An antibody Fv against a PqqD family protein from Aromatoleum sp.

The starting design is an antibody Fv that sits across strands and neighbouring helices of a PqqD family protein from Aromatoleum sp., held mainly by CDR-L1, CDR-H2 and CDR-H3. All structures and outcomes described here are computational predictions, and none is a laboratory measurement.

Target sequence, possibly one domain of the protein: MRSVTKNHDYAPTVLPDGSWILFNAETASTVVVTPPAGIYWELCDGVRTQSAIFRTMCQLYPEQSSETIRTDIDRMTEQLADLGLLQVGTFLSVMEA

Starting design: VH: QVQLLQGGAGLLKPSETLSLTCAVYGGSTSDYVWSWIRQPPGKGLEWIGEISKSGKTKYNPSLESRISISVDTSKNQVFLRVRFVTAADTAVYFCSGPSRKTRFLGVLDIWGQGTMVTVSS VL: DIVMTQSPLSLPVTPGEPASISCRSSQSSPLSFVKMVVVWYLQKPGQAPHLLIYLTSTRHSGVPGRFSGSGSGTDFTLKISRVEVEDVGVYYCMQNLKNPKTFGQGTKLEIK

The two are predicted to dock like this:
Amino acid sequence: MRSVTKNHDYAPTVLPDGSWILFNAETASTVVVTPPAGIYWELCDGVRTQSAIFRTMCQLYPEQSSETIRTDIDRMTEQLADLGLLQVGTFLSVMEA
Amino acid sequence: QVQLLQGGAGLLKPSETLSLTCAVYGGSTSDYVWSWIRQPPGKGLEWIGEISKSGKTKYNPSLESRISISVDTSKNQVFLRVRFVTAADTAVYFCSGPSRKTRFLGVLDIWGQGTMVTVSS
Amino acid sequence: DIVMTQSPLSLPVTPGEPASISCRSSQSSPLSFVKMVVVWYLQKPGQAPHLLIYLTSTRHSGVPGRFSGSGSGTDFTLKISRVEVEDVGVYYCMQNLKNPKTFGQGTKLEIK
Repeated sequence: MRSVTKNHDYAPTVLPDGSWILFNAETASTVVVTPPAGIYWELCDGVRTQSAIFRTMCQLYPEQSSETIRTDIDRMTEQLADLGLLQVGTFLSVMEA
Repeated sequence: QVQLLQGGAGLLKPSETLSLTCAVYGGSTSDYVWSWIRQPPGKGLEWIGEISKSGKTKYNPSLESRISISVDTSKNQVFLRVRFVTAADTAVYFCSGPSRKTRFLGVLDIWGQGTMVTVSS
Repeated sequence: DIVMTQSPLSLPVTPGEPASISCRSSQSSPLSFVKMVVVWYLQKPGQAPHLLIYLTSTRHSGVPGRFSGSGSGTDFTLKISRVEVEDVGVYYCMQNLKNPKTFGQGTKLEIK
């Protein structure tokens, strides 16, 4: 099971065009992301399961196939983690262990 | 409004250590990220590095082995040191930071007046 | 390092005419969900640079409306709708997506 949690050192601001600024006050790092990436980042709160995040993304983008949304989630995870905006770990589920 | 006033020695010999100061007025050094930028005569701007609110530093890899940036909160000053200078370090040096309105934007909003540093032979 | 390439490097203009400065980043948008944005600075003769445009298109406080920024991906543009004599100086674009922060080479705008 993959765990994906936003880096809480970043604070979001949503721009008029729907883009998100993710700002780290500690380092003054600023990253601008697309609306789907901002929403995905916010949903990665450490409480929601990946299943719940997927369902929410499907509800928000009903014109997209579920296959496309899964692919986009994987890409968003990789890209945002590469910039330090997400933390990705692997752990055994308490229910499965 | 934050204002930045620079000081430090302007003429050095090769191998000496460049030491520059940036005094912060109208704000606290502990509230913002502070940056140093340089500009060789007739050339463009080069980002040297920055120091975070907590004192963590990030440096341009091209200079990293020779530079340090620090803050003295009691004097409300930011410092730049460049060791083992050569003629290539001849430049105008600027300190910079955000304003209150731009503090979330990662931009260089407020600039010091610049300090010309010349490294002679 | 991300290289920012400006064009032209020298831009002589007649007052009242438009001016346009291009800035291109060395990386195509390598991240489909992350947007490259640029910051524009003007360095007037004998002065420190000052902030004109951030987030590609947002004018900083006090910047005249004749300045506008645009662009996306790797290609960005600063436009001056009608150049005034006070606009002379060197214009720099900057990226702050990845460290080290990098500037374009500068575009010297001068009056013919």

Antibody residues are labelled heavy or light and numbered sequentially along each chain, without a standard antibody scheme. In CDR-L1, light F33 rests against target helix residues A37, D72, R75, M76 and Q79, light V34 meets target L83, and light K35 reaches target D17 and S19. Light V37, L55 and K98 contact target V32, I21 and L83, respectively. CDR-H3 lies against target strand residues F23 and T30. Heavy S52 and S54 hydrogen-bond to target E26 in a loop, while heavy V33 covers target T27 and A28. Each round is compared with the working design, the best one so far.

Round 1. Heavy S52K is predicted to destabilize the complex strongly. The CDR-H2 serine lies against target E26 and hydrogen-bonds to it, whereas the lysine variant cannot be placed on the target with confidence. Lysine complements glutamate in charge, but its length probably does not suit such close quarters. The serine stays.

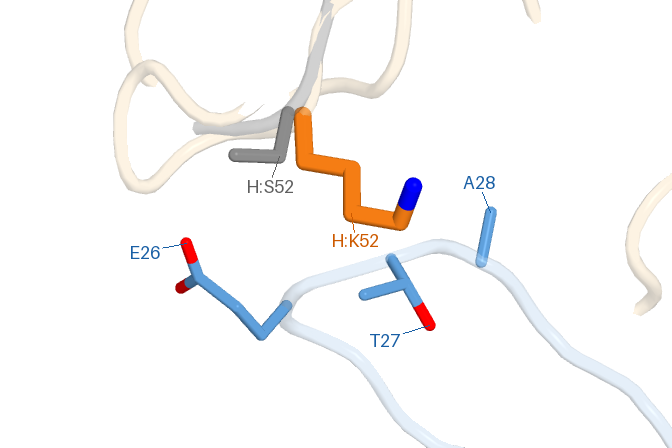
Heavy S52K overlaid on the starting pose near target E26, T27 and A28, with the old side chain gray, the new one orange and the target's residues blue. Each close-up shows one of several predicted models, with close polar atoms joined by dashes; only those that persist from model to model count as bonds in the text.

Round 2. Heavy F104V with light S32G is predicted to be neutral. In CDR-H3, valine keeps the phenylalanine's contact with target F23 but loses its backbone hydrogen bond to target T30. In CDR-L1, glycine gives up the serine's hydrogen bond to target Q79, and the backbone bond from light F33 to that residue also disappears. These bonds seem dispensable in this combination, but with no gain the pair is set aside.

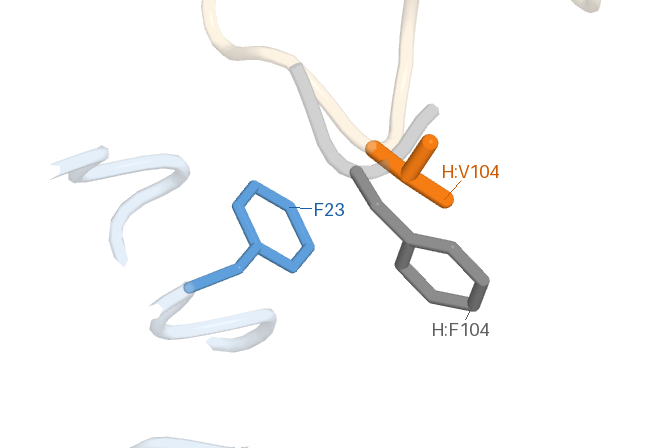
Heavy F104V beside target F23.

Round 3. Light L31I and V34P, both in CDR-L1, are together predicted to be strongly deleterious. Light L31 only grazes target Q79, while light V34 rests on target L83, and the variant has no reliable binding pose. Proline restricts the backbone and could disturb the bonds that its neighbours, light F33 and K35, make to the target backbone. The two substitutions are not separated here, and neither is kept.

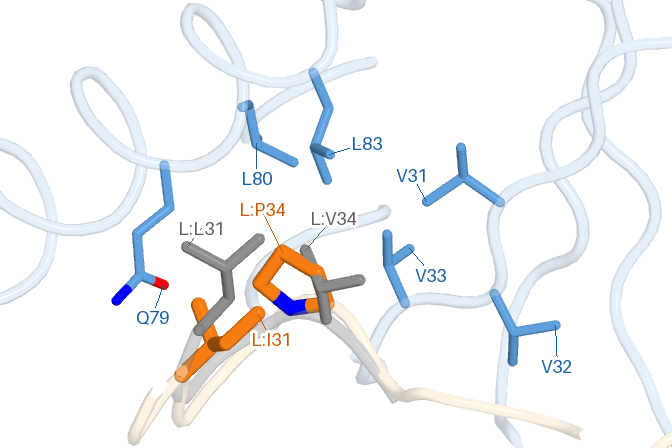
Light V34P and L31I with target V31, V32, V33, Q79, L80 and L83.

Round 4. The conservative substitution light K35R is predicted to destabilize the complex. The lysine forms a salt bridge with target D17, a hydrogen bond to target S19 and a backbone pairing with target V32, and lies against target V32 and T34. Arginine reproduces all of these, so the contacts do not explain the result. Lysine is retained.

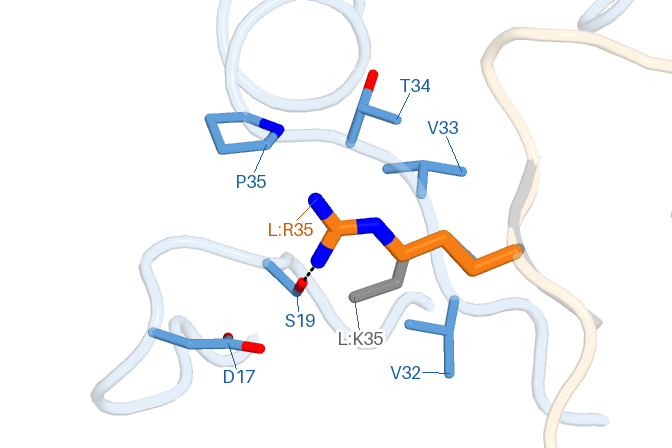
Light K35R with target D17, S19, V32, V33, T34 and P35.

Round 5. Reversing that charge with light K35D is predicted to be deleterious. Aspartate keeps the backbone pairing and packing with target V32 but loses target D17, S19 and T34. A short acidic side chain cannot replace the salt bridge and may repel the target aspartate. Since arginine also falls short, the position appears to favor lysine's shape as well as its charge, and it is left unchanged.

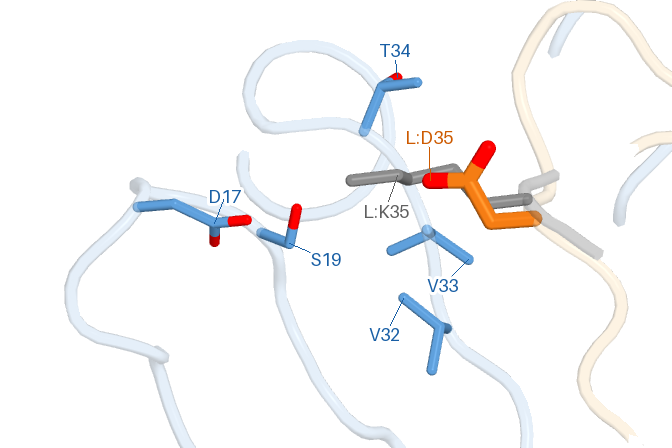
Light K35D with target D17, S19, V32, V33 and T34.

Round 6. Heavy R103K combined with light F33R is predicted to destabilize the complex. Either residue at heavy 103 in CDR-H3 only brushes target F23. Light R33 keeps the backbone pairing with target T34 and the contact with M76, and adds packing on target P36 and a salt bridge to D72. It loses target A37, R75 and Q79, and light S32 also releases Q79. The salt bridge plausibly fails to replace the ring's broad packing, although the heavy substitution may contribute. Both are discarded.

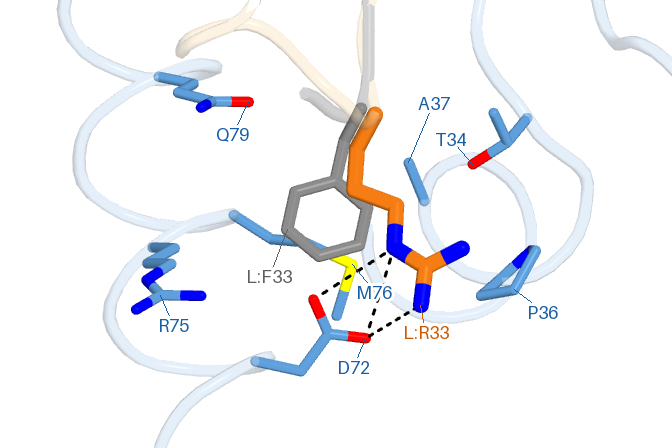
Light F33R with target T34, P36, A37, D72, R75, M76 and Q79.

Round 7. Light F33L alone is predicted to destabilize the complex severely. The phenylalanine's extensive helix contacts give way to an uncertain pose. Leucine is hydrophobic but smaller and not flat, so hydrophobicity alone seems insufficient. Size and reach may matter too, which would fit the long arginine holding a pose in round 6. Phenylalanine stays.

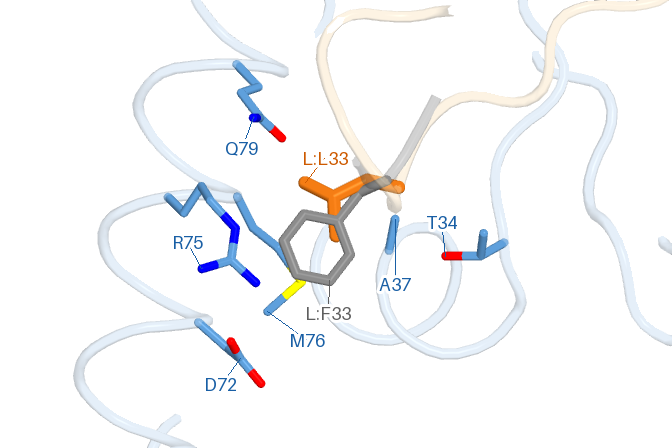
Light F33L with target T34, A37, D72, R75, M76 and Q79.

Round 8. For heavy S54R with heavy R103S, the predicted effect is neutral. In CDR-H2, arginine replaces the serine's hydrogen bond to target E26 with a salt bridge and packing, while heavy 103 remains marginal to target F23. Position 54 seems to have room for a long cation that position 52 lacks, but exchanging one polar contact for another brings no evident gain. The working design is unchanged.

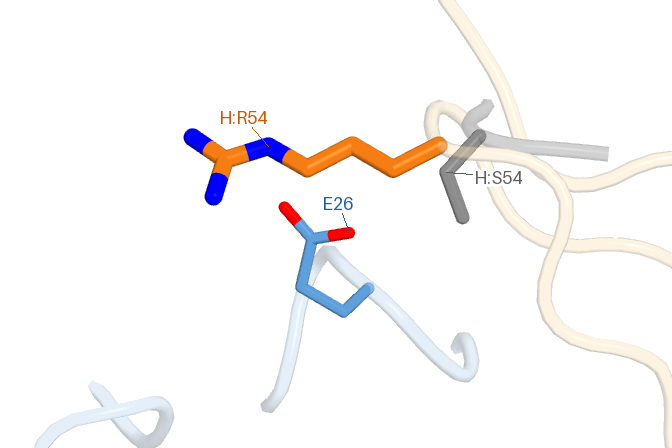
Heavy S54R beside target E26.

Round 9. Light F33E together with light V34F is predicted to be highly deleterious. No dependable pose remains in place of their contacts with the target helices. Glutamate removes the aromatic ring and brings a negative charge toward target D72, while phenylalanine adds bulk beside target L83. Either could be responsible, and both are dropped.

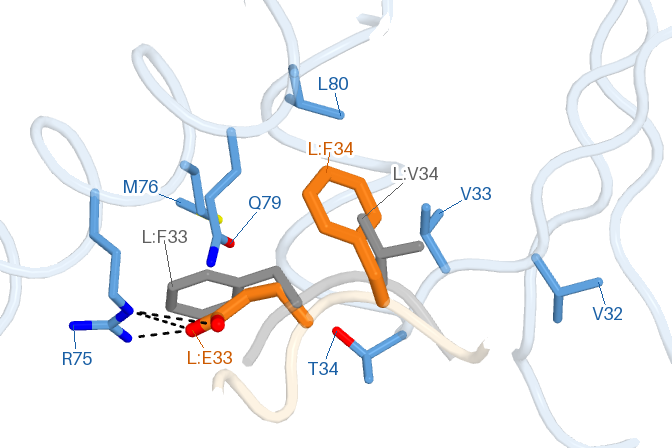
Light F33E and V34F with target V32, V33, T34, R75, M76, Q79 and L80.

Round 10. On its own, light V34F is predicted to destabilize the complex strongly. The valine's contact with target L83 is again replaced by an unresolved pose, so this substitution is enough to cause a loss like that of round 9. The space between the target's strand and helix probably fits a compact branched side chain but not a ring. Valine is kept.

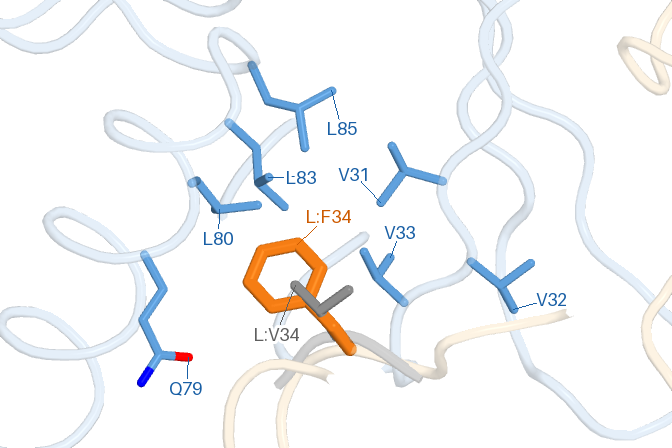
Light V34F with target V31, V32, V33, Q79, L80, L83 and L85.

Round 11. Heavy K53R is predicted to leave stability about the same. This CDR-H2 lysine has only glancing contact with target A25 and E26. With arginine, its backbone hydrogen-bonds to that of target E26, while light S32 loses its bond to target Q79. The two basic residues appear interchangeable here, and the substitution is not adopted.

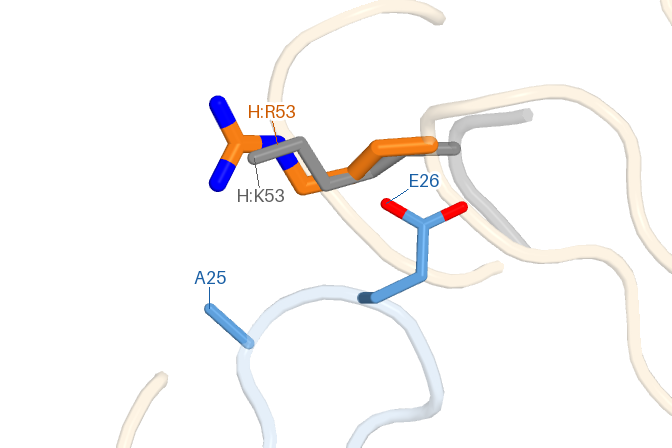
Heavy K53R with target A25 and E26.

Round 12. Heavy G106R paired with light L97F is predicted to be deleterious. The CDR-H3 glycine makes a backbone hydrogen bond to target T30. Arginine loses it, instead bonding to the backbone of target A28 and resting on A28 and T30. In CDR-L3, light 97 loses its faint contact with target V31, and heavy S54 also lets go of target E26. Added bulk may shift the loops, but the cost cannot be assigned to either substitution. Neither is carried forward.

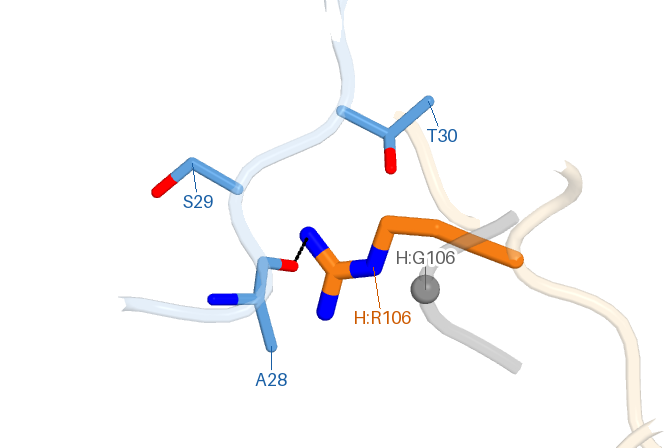
Heavy G106R with target A28, S29 and T30.

Round 13. A large destabilization is predicted for light V34L with light N96D. The valine contacts target L83 and the CDR-L3 asparagine lies at the fringe of target T30, but the variant has no well-defined pose. Even leucine may be the wrong size or shape for light 34, in keeping with round 10, though the new charge at light 96 could also matter. The pair is rejected.

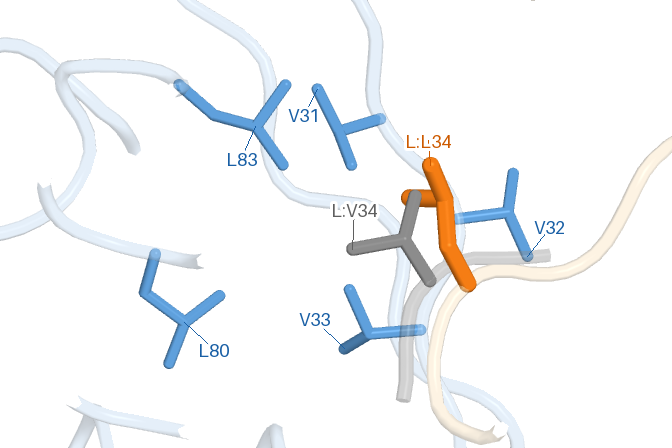
Light V34L with target V31, V32, V33, L80 and L83.

Round 14. Heavy G106N with light V37S is predicted to destabilize the complex. Like arginine, asparagine trades the backbone bond to target T30 for a bond to the backbone of target A28. The smaller, polar serine in CDR-L1 loses most of the valine's contact with target V32, and light V34 leaves target L83. CDR-H2 gains packing on target A25 and T27, and heavy S54 switches to the backbone of target E26. These gains apparently do not offset the lost strand bond and hydrophobic packing, so both original residues stay.

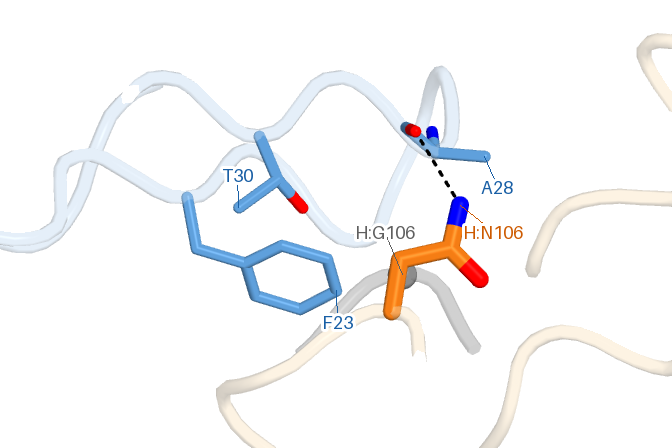
Heavy G106N with target F23, A28 and T30.

Round 15. Heavy K53I is predicted to be deleterious. Isoleucine makes more contact than lysine, packing on target A25 and pairing with its backbone, so lost contacts are not the explanation. Because arginine is tolerated, a flexible positive side chain may be preferred near the acidic target E26. Lysine remains.

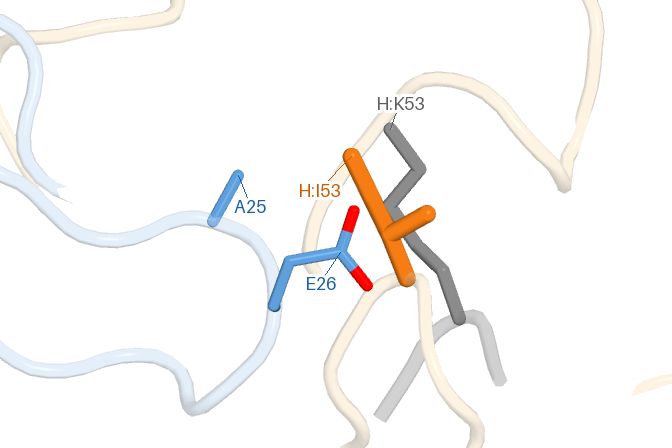
Heavy K53I with target A25 and E26.

Round 16. Light P30D is predicted to stabilize the complex. The CDR-L1 proline has no lasting contact with the target, whereas the aspartate's backbone hydrogen-bonds to target Q79. Replacing proline frees a backbone amide and may let the loop settle against the helix. The negative charge may also suit nearby target R75, although no salt bridge is seen. This variant becomes the working design.

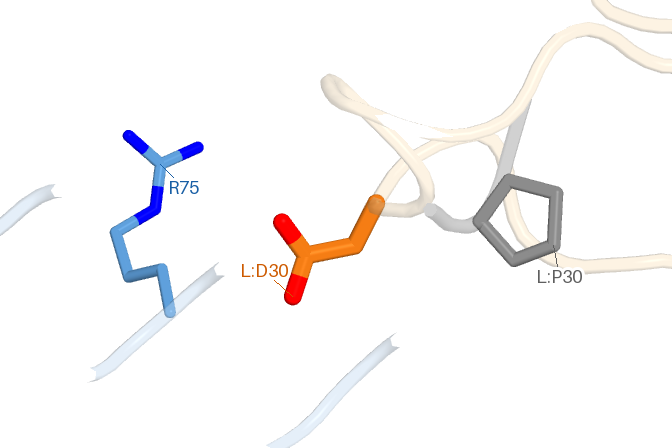
Light P30D near target R75.

Round 17. Heavy S99P with light K98R, added to light P30D, is predicted to be beneficial. Heavy 99, at the base of CDR-H3, makes no steady target contact as either residue. In CDR-L3, light K98 by now has a salt bridge to target D82 as well as packing on L83, and arginine keeps both. Elsewhere, heavy S52 trades a bond to the backbone of target E26 for packing on T27, heavy K53 pairs with that backbone, and heavy F104 reaches target I21. Proline may stiffen CDR-H3, or arginine may pair better with the target aspartate, but their effects are not separated. Both join the working design.

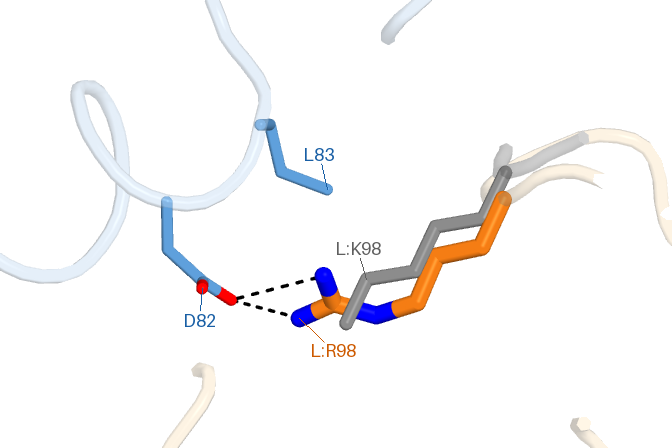
Light K98R with target D82 and L83.

Round 18. Light N96S and L97A, in CDR-L3, are predicted to destabilize the complex markedly. Serine gains a backbone pairing with target T30. However, light L97 rests on target L83 in the working design, and alanine loses this contact and only skims target S29, T30 and V31. Heavy V33, E50 and L105 gain contacts with target E26, T27 and T30, respectively, while heavy S52 loses target T27 and heavy K53 and S54 lose backbone bonds to E26. Removing the leucine may let the Fv shift, though the serine could share responsibility. Neither substitution is kept.

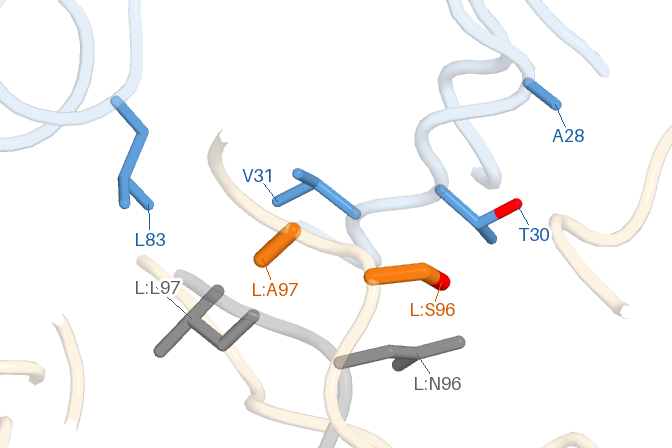
Light L97A and N96S with target A28, T30, V31 and L83.

The best design overall is that of round 17, carrying light P30D, light K98R and heavy S99P. It is predicted to form a much more stable complex than the starting design, with a confidently modelled interface.

Final design: VH: QVQLLQGGAGLLKPSETLSLTCAVYGGSTSDYVWSWIRQPPGKGLEWIGEISKSGKTKYNPSLESRISISVDTSKNQVFLRVRFVTAADTAVYFCSGPPRKTRFLGVLDIWGQGTMVTVSS VL: DIVMTQSPLSLPVTPGEPASISCRSSQSSDLSFVKMVVVWYLQKPGQAPHLLIYLTSTRHSGVPGRFSGSGSGTDFTLKISRVEVEDVGVYYCMQNLRNPKTFGQGTKLEIK

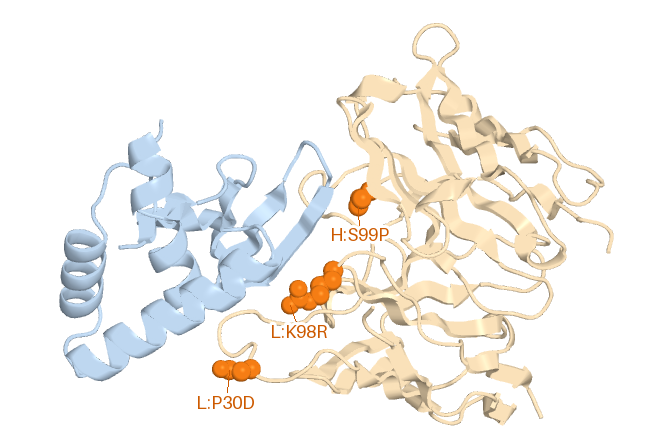
The whole final complex, with the target pale blue, the binder pale orange and the side chains that differ from the start as orange spheres.

For this target, the predictions favor an interface centred on CDR-L1. They call for phenylalanine at light 33 against the helices around target M76, a compact valine at light 34 beside target L83, and lysine at light 35 for target D17 and S19, with backbone bonds to target V32 and T34. Aspartate is preferred to proline at light 30. CDR-H2 is best served by a small polar residue at heavy 52 and a basic one at heavy 53, next to target E26.

On evidence from paired substitutions only, the predictions also favor glycine at heavy 106 against target T30, valine at light 37 on target V32, leucine at light 97 on target L83, and proline at heavy 99 together with arginine at light 98, which pairs with target D82. Heavy 54, 103 and 104 and light 32 appear more tolerant. The changes to avoid are adding bulk at heavy 52, heavy 106 or light 34, removing the ring at light 33, and replacing the lysine at light 35, even with arginine. A new salt bridge or extra contacts do not by themselves improve predicted binding.